The target is nitrogen regulatory protein P-II.

Target sequence: MKKIEAIIKPFKLDEVKEALQEVGLQGITVTEAKGFGRQKGHTELYRGAEYVVDFLPKVKVEVVLADENAEAVIEAIRNAAQTGRIGDGKIFVSNVEEVIRIRTGETGLDAI

Starting nanobody, numbered sequentially along the chain: EVQLVESGGGLVQAGGSLRLSCVASGIIIEDDIMAWYRQPPGNERDWVATIHDDKLYYADSVKGRFTVSRDNAKNTLYLQMNSLEPEDTATYYCWDDDNYIWGQGTLVTVSS

A model of the two together, with the target as the first chain:
């Protein structure tokens, strides 16, 4: 089983959701996140408020799925979330040893 | 000096309308990804709307009520807010995603 975590621009969430529905994926978890971004052209000669880059709002989309579905889902997320600009984010892929449905105690693929 | 300056905020009754403006100086915003965010009192800054080329994006909470637009001749981003609700009370910020610049914010208060 794979866990996919995508950190994306907030305004791309609807396009990512639509793309995931098109590949047959319905269950996702969305988390509000903050990302640190370095702005270009920033100098100490600017007024401080104009160049200070704090954490920016981002969205994390999480899904766990069978290994054979991971490539299609990764491509769907990447295509939907990209703008070609700095800050498009990243997709993290990790192995999941076990999934347990809290309500039923079902495990593995039956718990997804 | 590079800056984004919001205006048009104020006190309005529920069901009312406001139009926010964000005038950019020192940069040209015509080709940038531009956005509005809002920070409700005591809360985090939330995404509201984005304009990227000809595409417009909206948070679910404002769809059908808010319209983002851009006047390239005036180097100005707009947010038309209709059917305002008390939950729309926030400081509204203009954001340039290409240059990573925040405006100073304009306060919108919606009374019941």
């Amino acid at each position: 089983m794979k866990k996919i975590e995508a950190i994306i621009k907030p305004f791309k969430l609807d396009e990512v959701k639509e793309a995931l529905q098109e590949v047959g994926l319905q269950g996702i978890t969305v988390t509000e996140a903050k990302g640190f971004g370095r702005q270009k052209g920033h100098t100490e000669l600017y007024r401080g408020a104009e160049y200070v880059v704090d954490f920016l709002p981002k969205v994390k989309v999480e899904v766990v799925l069978a290994d054979e579905n991971a490539e299609a889902v990764i491509e769907a997320i990447r295509n939907a979330a990209q703008t070609g600009r700095i800050g498009d984010g990243k997709i993290f892929v990790s192995n999941v040893e076990e999934v347990i449905r809290i309500r039923t105690g079902e495990t593995g693929l039956d718990a997804i | 000096e590079v800056q984004l300056v919001e205006s048009g905020g104020g006190l309005v009754q529920a069901g009312g309308s406001l139009r926010l403006s964000c005038v950019a100086s020192g940069i040209i915003i015509e080709d940038d990804i531009m956005a509005w965010y809002r920070q409700p009192p005591g809360n985090e800054r939330d995404w509201v709307a984005t304009i990227h080329d000809d595409k417009l994006y909206y948070a679910d909470s404002v769809k059908g009520r808010f319209t983002v637009s851009r006047d390239n001749a005036k180097n100005t981003l707009y947010l038309q807010m209709n059917s305002l609700e008390p939950e729309d009370t926030a400081t509204y910020y203009c954001w340039d995603d290409d240059n990573y610049i925040w405006g100073q914010g304009t306060l919108v208060t919606v009374s019941s």

All structures and outcomes here are computed predictions, untested by experiment.

The first variant changes the nanobody's CDR2, with Y to T at position 57 and Y to N at position 58. Predicted binding is reduced. Y57 lies against the target's F11 and hydrogen-bonds to its E15, whereas threonine only grazes F11, and the pose shifts. Position 58 scarcely reaches the target's D14 in either form, so the lost ring at 57 is the likelier cause.

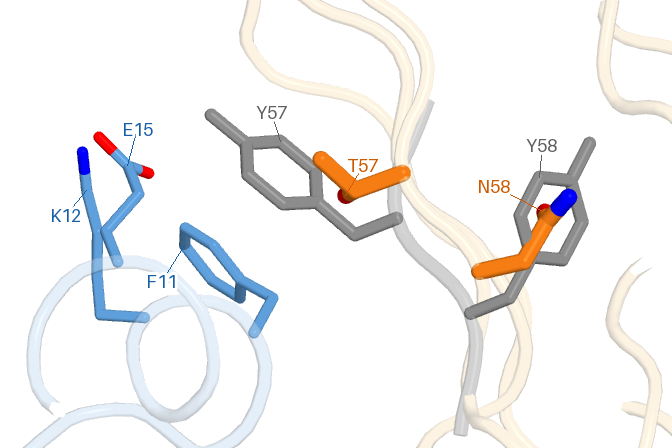
Y to T at position 57 and Y to N at position 58 near target F11, K12 and E15, with old side chains gray, new ones orange and target residues blue. Here and below, any dashes link polar atoms that lie close in one sampled model; the text counts only contacts that most of the models share.

Replacing Y with E at position 57 alone ranks far worse than the starting design, and no reliable complex emerges. Glutamate removes the aromatic partner of the target's F11 and brings a negative charge toward its E15, a plausible double penalty.

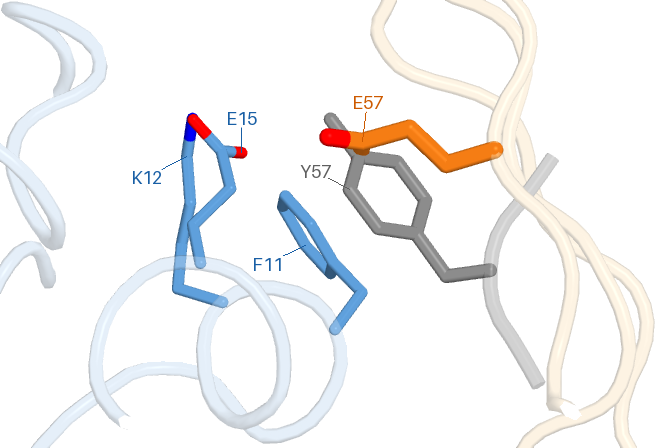
Y to E at position 57, with target F11, K12 and E15.

With I to V at position 33, in CDR1, predicted affinity is much lower. Isoleucine touches the target's F11, T83 and R85 together, but the valine variant cannot be placed with confidence. The two differ by a single carbon, which suggests that this spot demands a close fit.

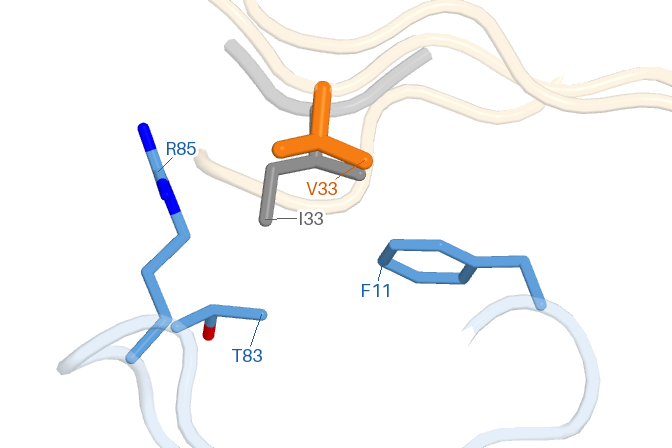
I to V at position 33, with target F11, T83 and R85.

The next variant pairs D to T at position 32 with I to L at position 33, and the calculation disfavors it. Position 32 remains at the margin of the target's R85. Leucine keeps the contacts with F11 and R85 but loses the target's T83. In CDR3, Y100 also trades the target's L56 for I86.

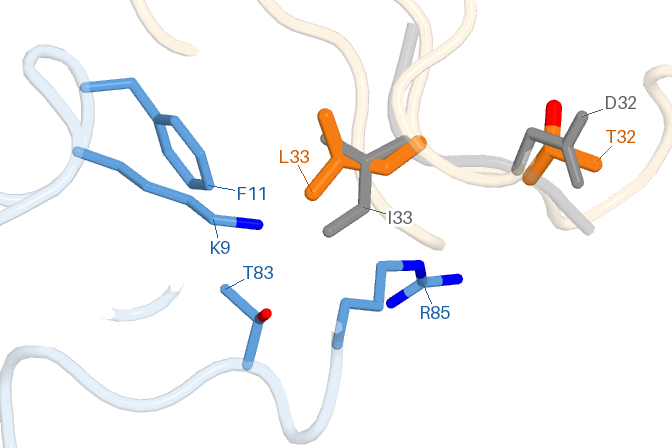
I to L at position 33 and D to T at position 32, with target K9, F11, T83 and R85.

Combining I to V at position 33 with Y to E at position 57 greatly reduces predicted binding. As with each replacement separately, there is no dependable pose. Both alter side chains that meet the target's F11, and neither compensates for the other.

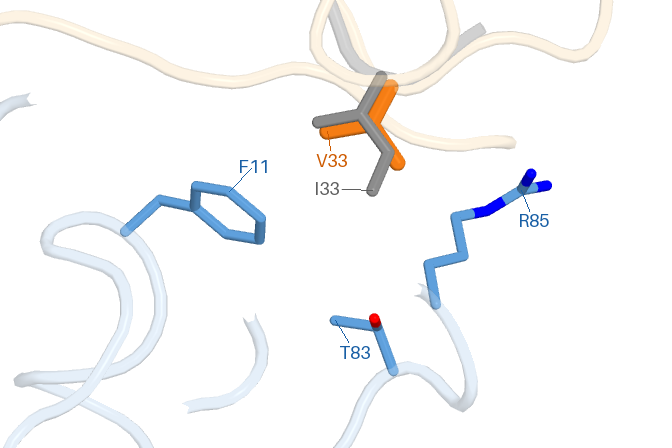
I to V at position 33, with target F11, T83 and R85.

I to V at position 101, in CDR3, leaves predicted binding essentially unchanged. Neither residue holds a steady contact with the target, which probably explains why the shortening that is so costly at position 33 is tolerated here.

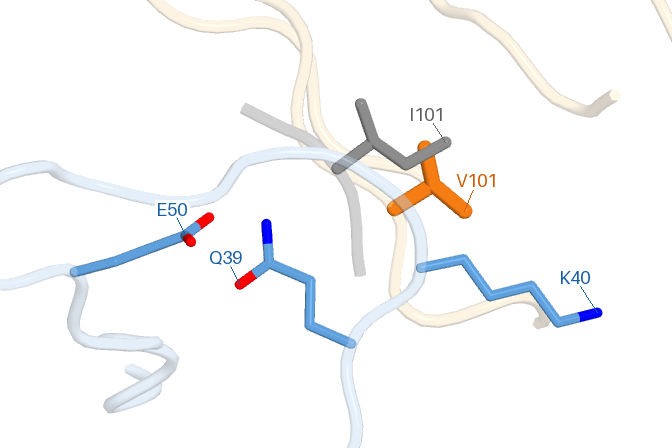
I to V at position 101, with target Q39, K40 and E50.

A variant with K to Y at position 55 and D to S at position 97 ranks worse. In CDR3, the salt bridge from D97 to the target's K9 becomes a hydrogen bond from neutral serine. In CDR2, position 55 loses its faint contact with the target's E15, and Y57 loses its hydrogen bond to that residue. Weaker charge pairing is a reasonable explanation, though the replacements are not separated.

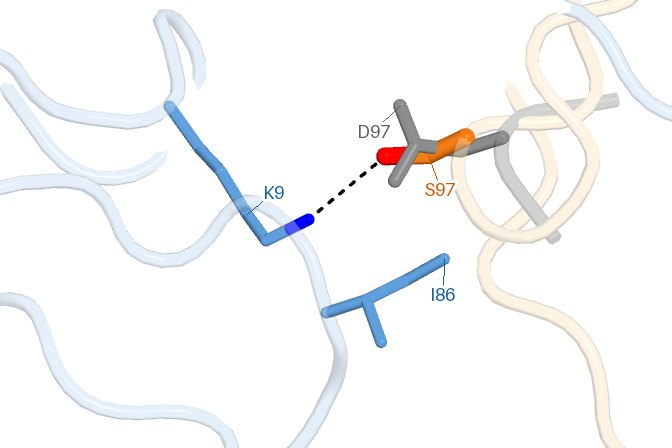
D to S at position 97, with target K9 and I86.

D to Y at position 32 together with I to K at position 33 is strongly disfavored, and yields no trustworthy pose. Lysine would put a positive charge where isoleucine meets the target's F11 and positively charged R85. The bulk of tyrosine at 32 may also contribute.

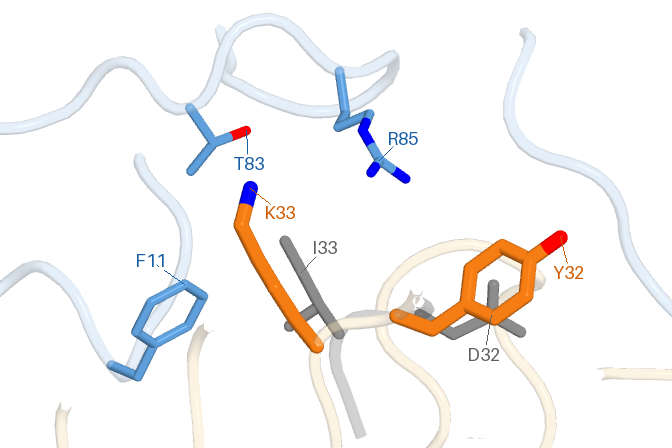
I to K at position 33 and D to Y at position 32, with target F11, T83 and R85.

For Y to E at position 57 plus Y to D at position 100, predicted affinity is far lower. Y100 had rested against the target's Q39, V53 and L56, and the variant has no convincing placement. Since E57 does as much by itself, little can be inferred about aspartate at 100.

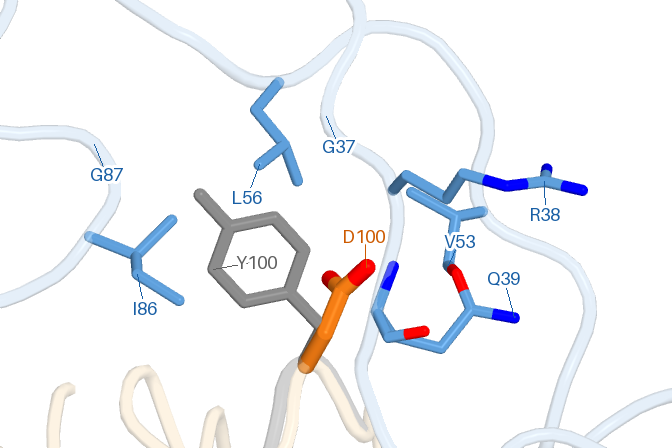
Y to D at position 100, laid onto the earlier design's pose, with target Q39, V53, L56 and I86.

On its own, I to L at position 33 reduces predicted binding. Leucine again meets the target's F11 and R85 but misses T83, and Y57 loses its hydrogen bond to the target's E15. New hydrogen bonds, from H52 to the target's R85 and from the R45 backbone to its K34, do not make up the difference. Leucine and isoleucine are isomers, so the position of the branch appears to matter.

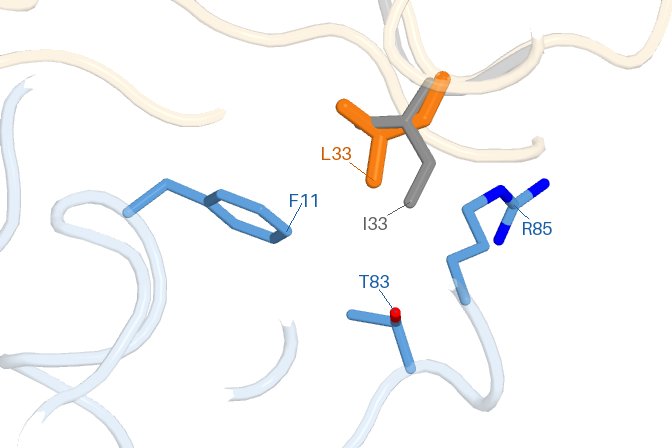
I to L at position 33, with target F11, T83 and R85.

The variant with H to E at position 52, in CDR2, ranks about level with the starting design. Glutamate retains histidine's contact with the target's T83 and adds a salt bridge to its K12, to which Y57 now hydrogen-bonds too. The cost of drawing charged groups out of water may cancel these gains.

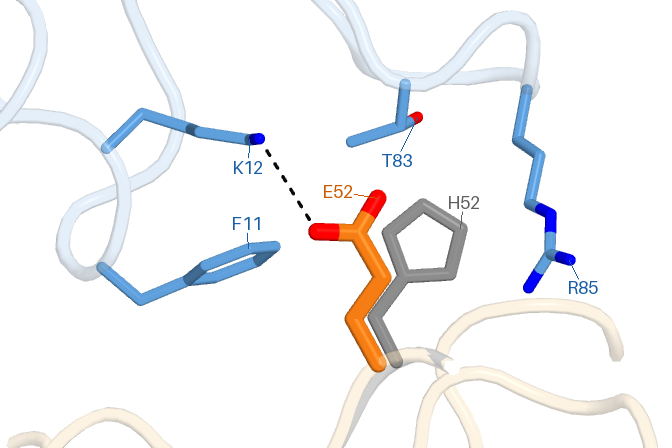
H to E at position 52, with target F11, K12, T83 and R85.

D to G at position 32 improves predicted binding, and this variant becomes the running best. Both residues only brush the target's R85. Elsewhere, W95 gains contact with the target's P57 while W47 loses contact with its P10. These contacts do not readily explain the gain, though glycine may let CDR1 settle differently.

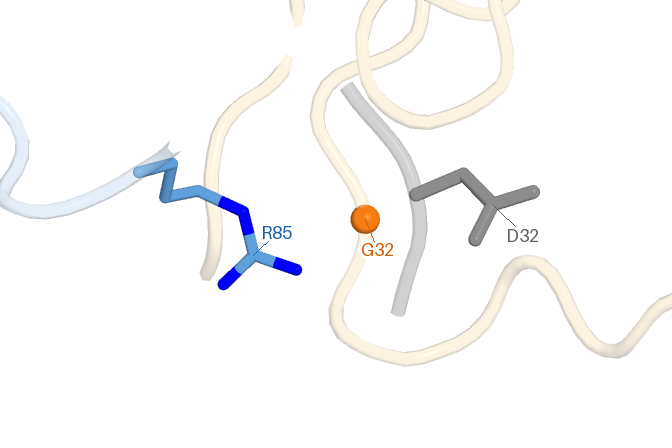
D to G at position 32, with target R85.

On the G32 background, I to Y at position 33, T to L at position 50 and I to L at position 101 together rank far worse. No pose is predicted with confidence. I33 and T50 both adjoin the target's F11, so enlarging both may crowd it. I101 touches the target's Q39 in the running best, and its replacement cannot be ruled out as a factor.

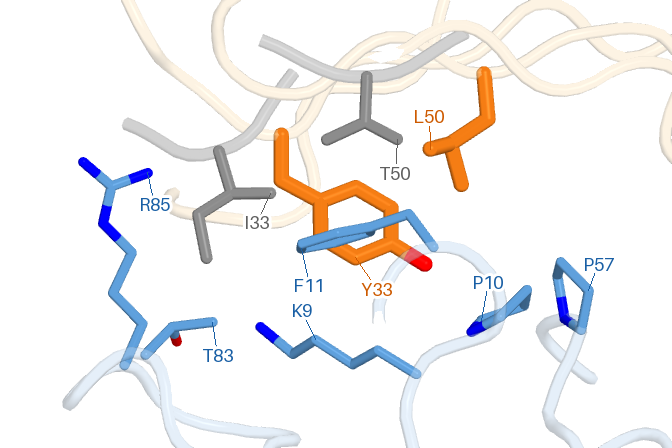
I to Y at position 33 and T to L at position 50, with target F11, T83 and R85 among the residues shown.

Predicted affinity is higher with H to Y at position 52 and Y to E at position 100, and both are carried forward alongside G32. Where histidine met only the target's T83, tyrosine spans F11, T83 and R85 and hydrogen-bonds to the T83 backbone. E100 keeps the contacts with the target's L56 and I86 that Y100 makes in the preceding best, and framework residues R45 and W102 gain contact with its F55. The broader coverage at 52 may help, but neither replacement is isolated. The gain comes despite the loss of two polar links, from Y57 to the target's E15 and from K63 to its D14.

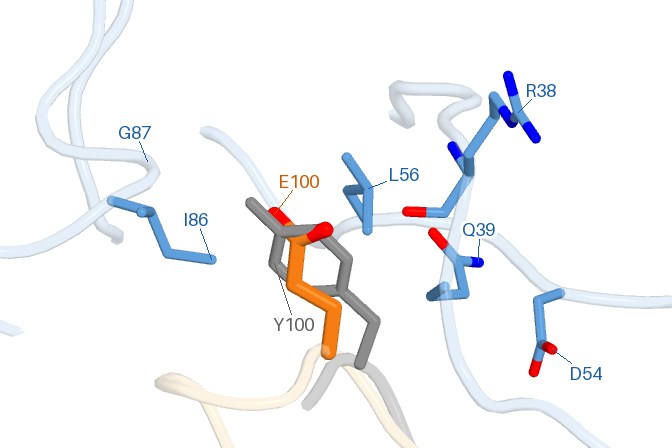
Y to E at position 100, with target R38, Q39, L56 and I86.

D to E at position 31, Y to E at position 52 and Y to H at position 57 are jointly disfavored against this running best. Position 31 keeps its backbone hydrogen bond to the target's R85, and H57 still meets its F11. E52 also touches F11 and pairs with the target's K12, but it gives up T83 and R85 and lies near the like-charged E15. That exchange may account for part of the decline, as may the smaller ring at 57.

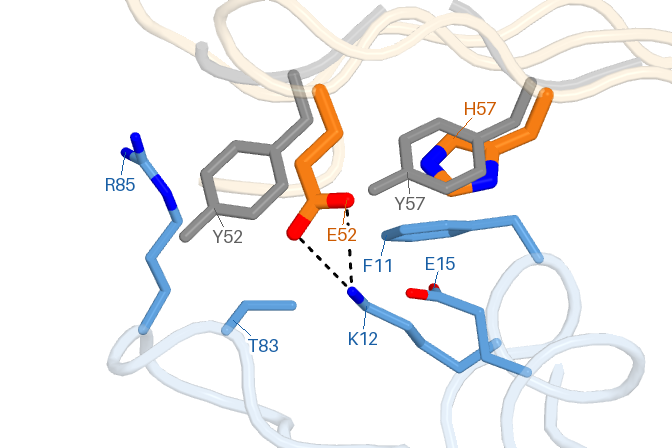
Y to E at position 52 and Y to H at position 57, with target F11, K12, E15, T83 and R85.

I to V at position 33 with T to P at position 50 sharply reduces predicted binding, leaving no credible pose. Both positions border the target's F11. Proline may distort the backbone at 50, but valine at 33 has already had a similar effect alone.

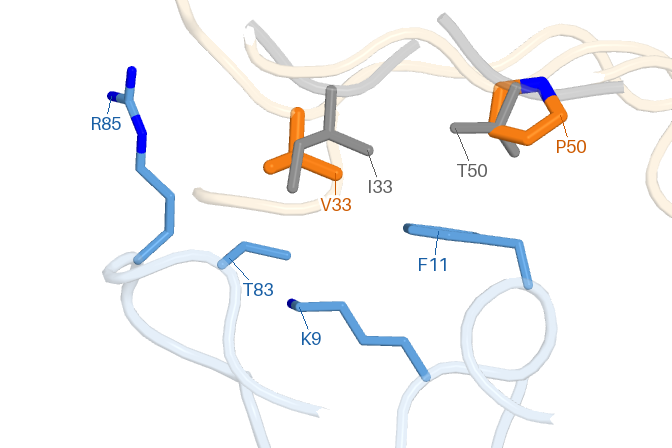
I to V at position 33 and T to P at position 50, with target K9, F11, T83 and R85.

After D to W at position 97, predicted affinity is lower. Tryptophan reaches the target's K9, P10 and P57 but cannot form aspartate's salt bridge with K9. Y52 also loses contact with the target's R85, while Y57 regains its hydrogen bond to E15. Together with the serine variant, this suggests that charge at 97 is worth more than extra surface.

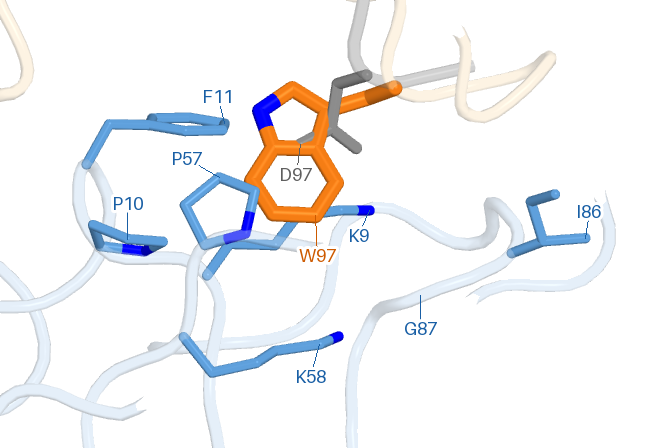
D to W at position 97, with target K9, P10 and P57 among the residues shown.

G to N at position 32, Y to W at position 52 and N to K at position 99 together rank better and give a new running best. W52 lies against the target's F11 and T83, without tyrosine's R85 contact or backbone hydrogen bond. N32 stays at the edge of the target's R85, and position 99 exchanges a glancing contact with the target's K40 for one with Q39. The larger ring may cover F11 more effectively, but the contacts neither explain the gain nor assign it to one replacement.

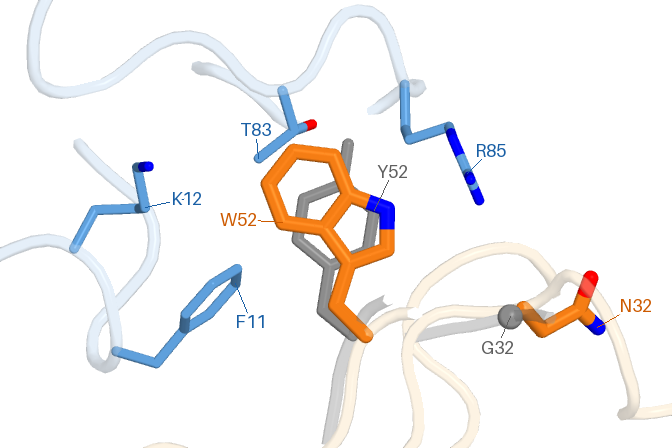
Y to W at position 52 and G to N at position 32, with target F11, K12, T83 and R85.

This design is the best overall. It differs from the start by N32, W52, K99 and E100, ranks far better, and has a confidently predicted interface.

Final sequence: EVQLVESGGGLVQAGGSLRLSCVASGIIIEDNIMAWYRQPPGNERDWVATIWDDKLYYADSVKGRFTVSRDNAKNTLYLQMNSLEPEDTATYYCWDDDKEIWGQGTLVTVSS

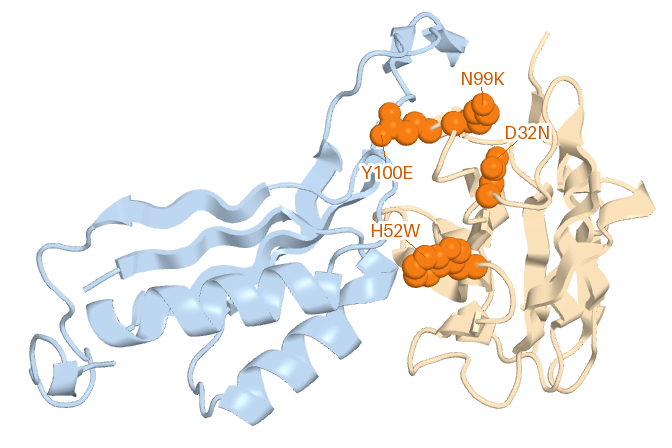
The final complex, with the target pale blue, the nanobody pale orange and the side chains that differ from the start as orange spheres.

The predictions favor a binder that surrounds the target's F11, here with I33, W47, T50, W52 and Y57. Position 33 is the most exacting: it calls for isoleucine, and every variant that replaces it ranks worse. Tyrosine is preferred at 57, even though its hydrogen bond to the target's E15 is dispensable. A large aromatic residue at 52, covering the target's F11 and T83, features in the two best designs, although it never changes without other replacements.

A second, largely nonpolar patch, the target's F55, L56 and P57, is met by the nanobody's Y37, R45, W95 and W102, none of which is varied. Salt bridges complete the modelled interface, with D97, D98 and E44 pairing with the target's K9, R85 and K34, respectively. Of these only D97 is probed, and the calculation favors keeping its charge. Positions 32, 99 and 100 allow more freedom, and 101 tolerates valine. The predictions argue against reshaping I33, placing an acid at 57, or trading the salt bridge at 97 for bulk.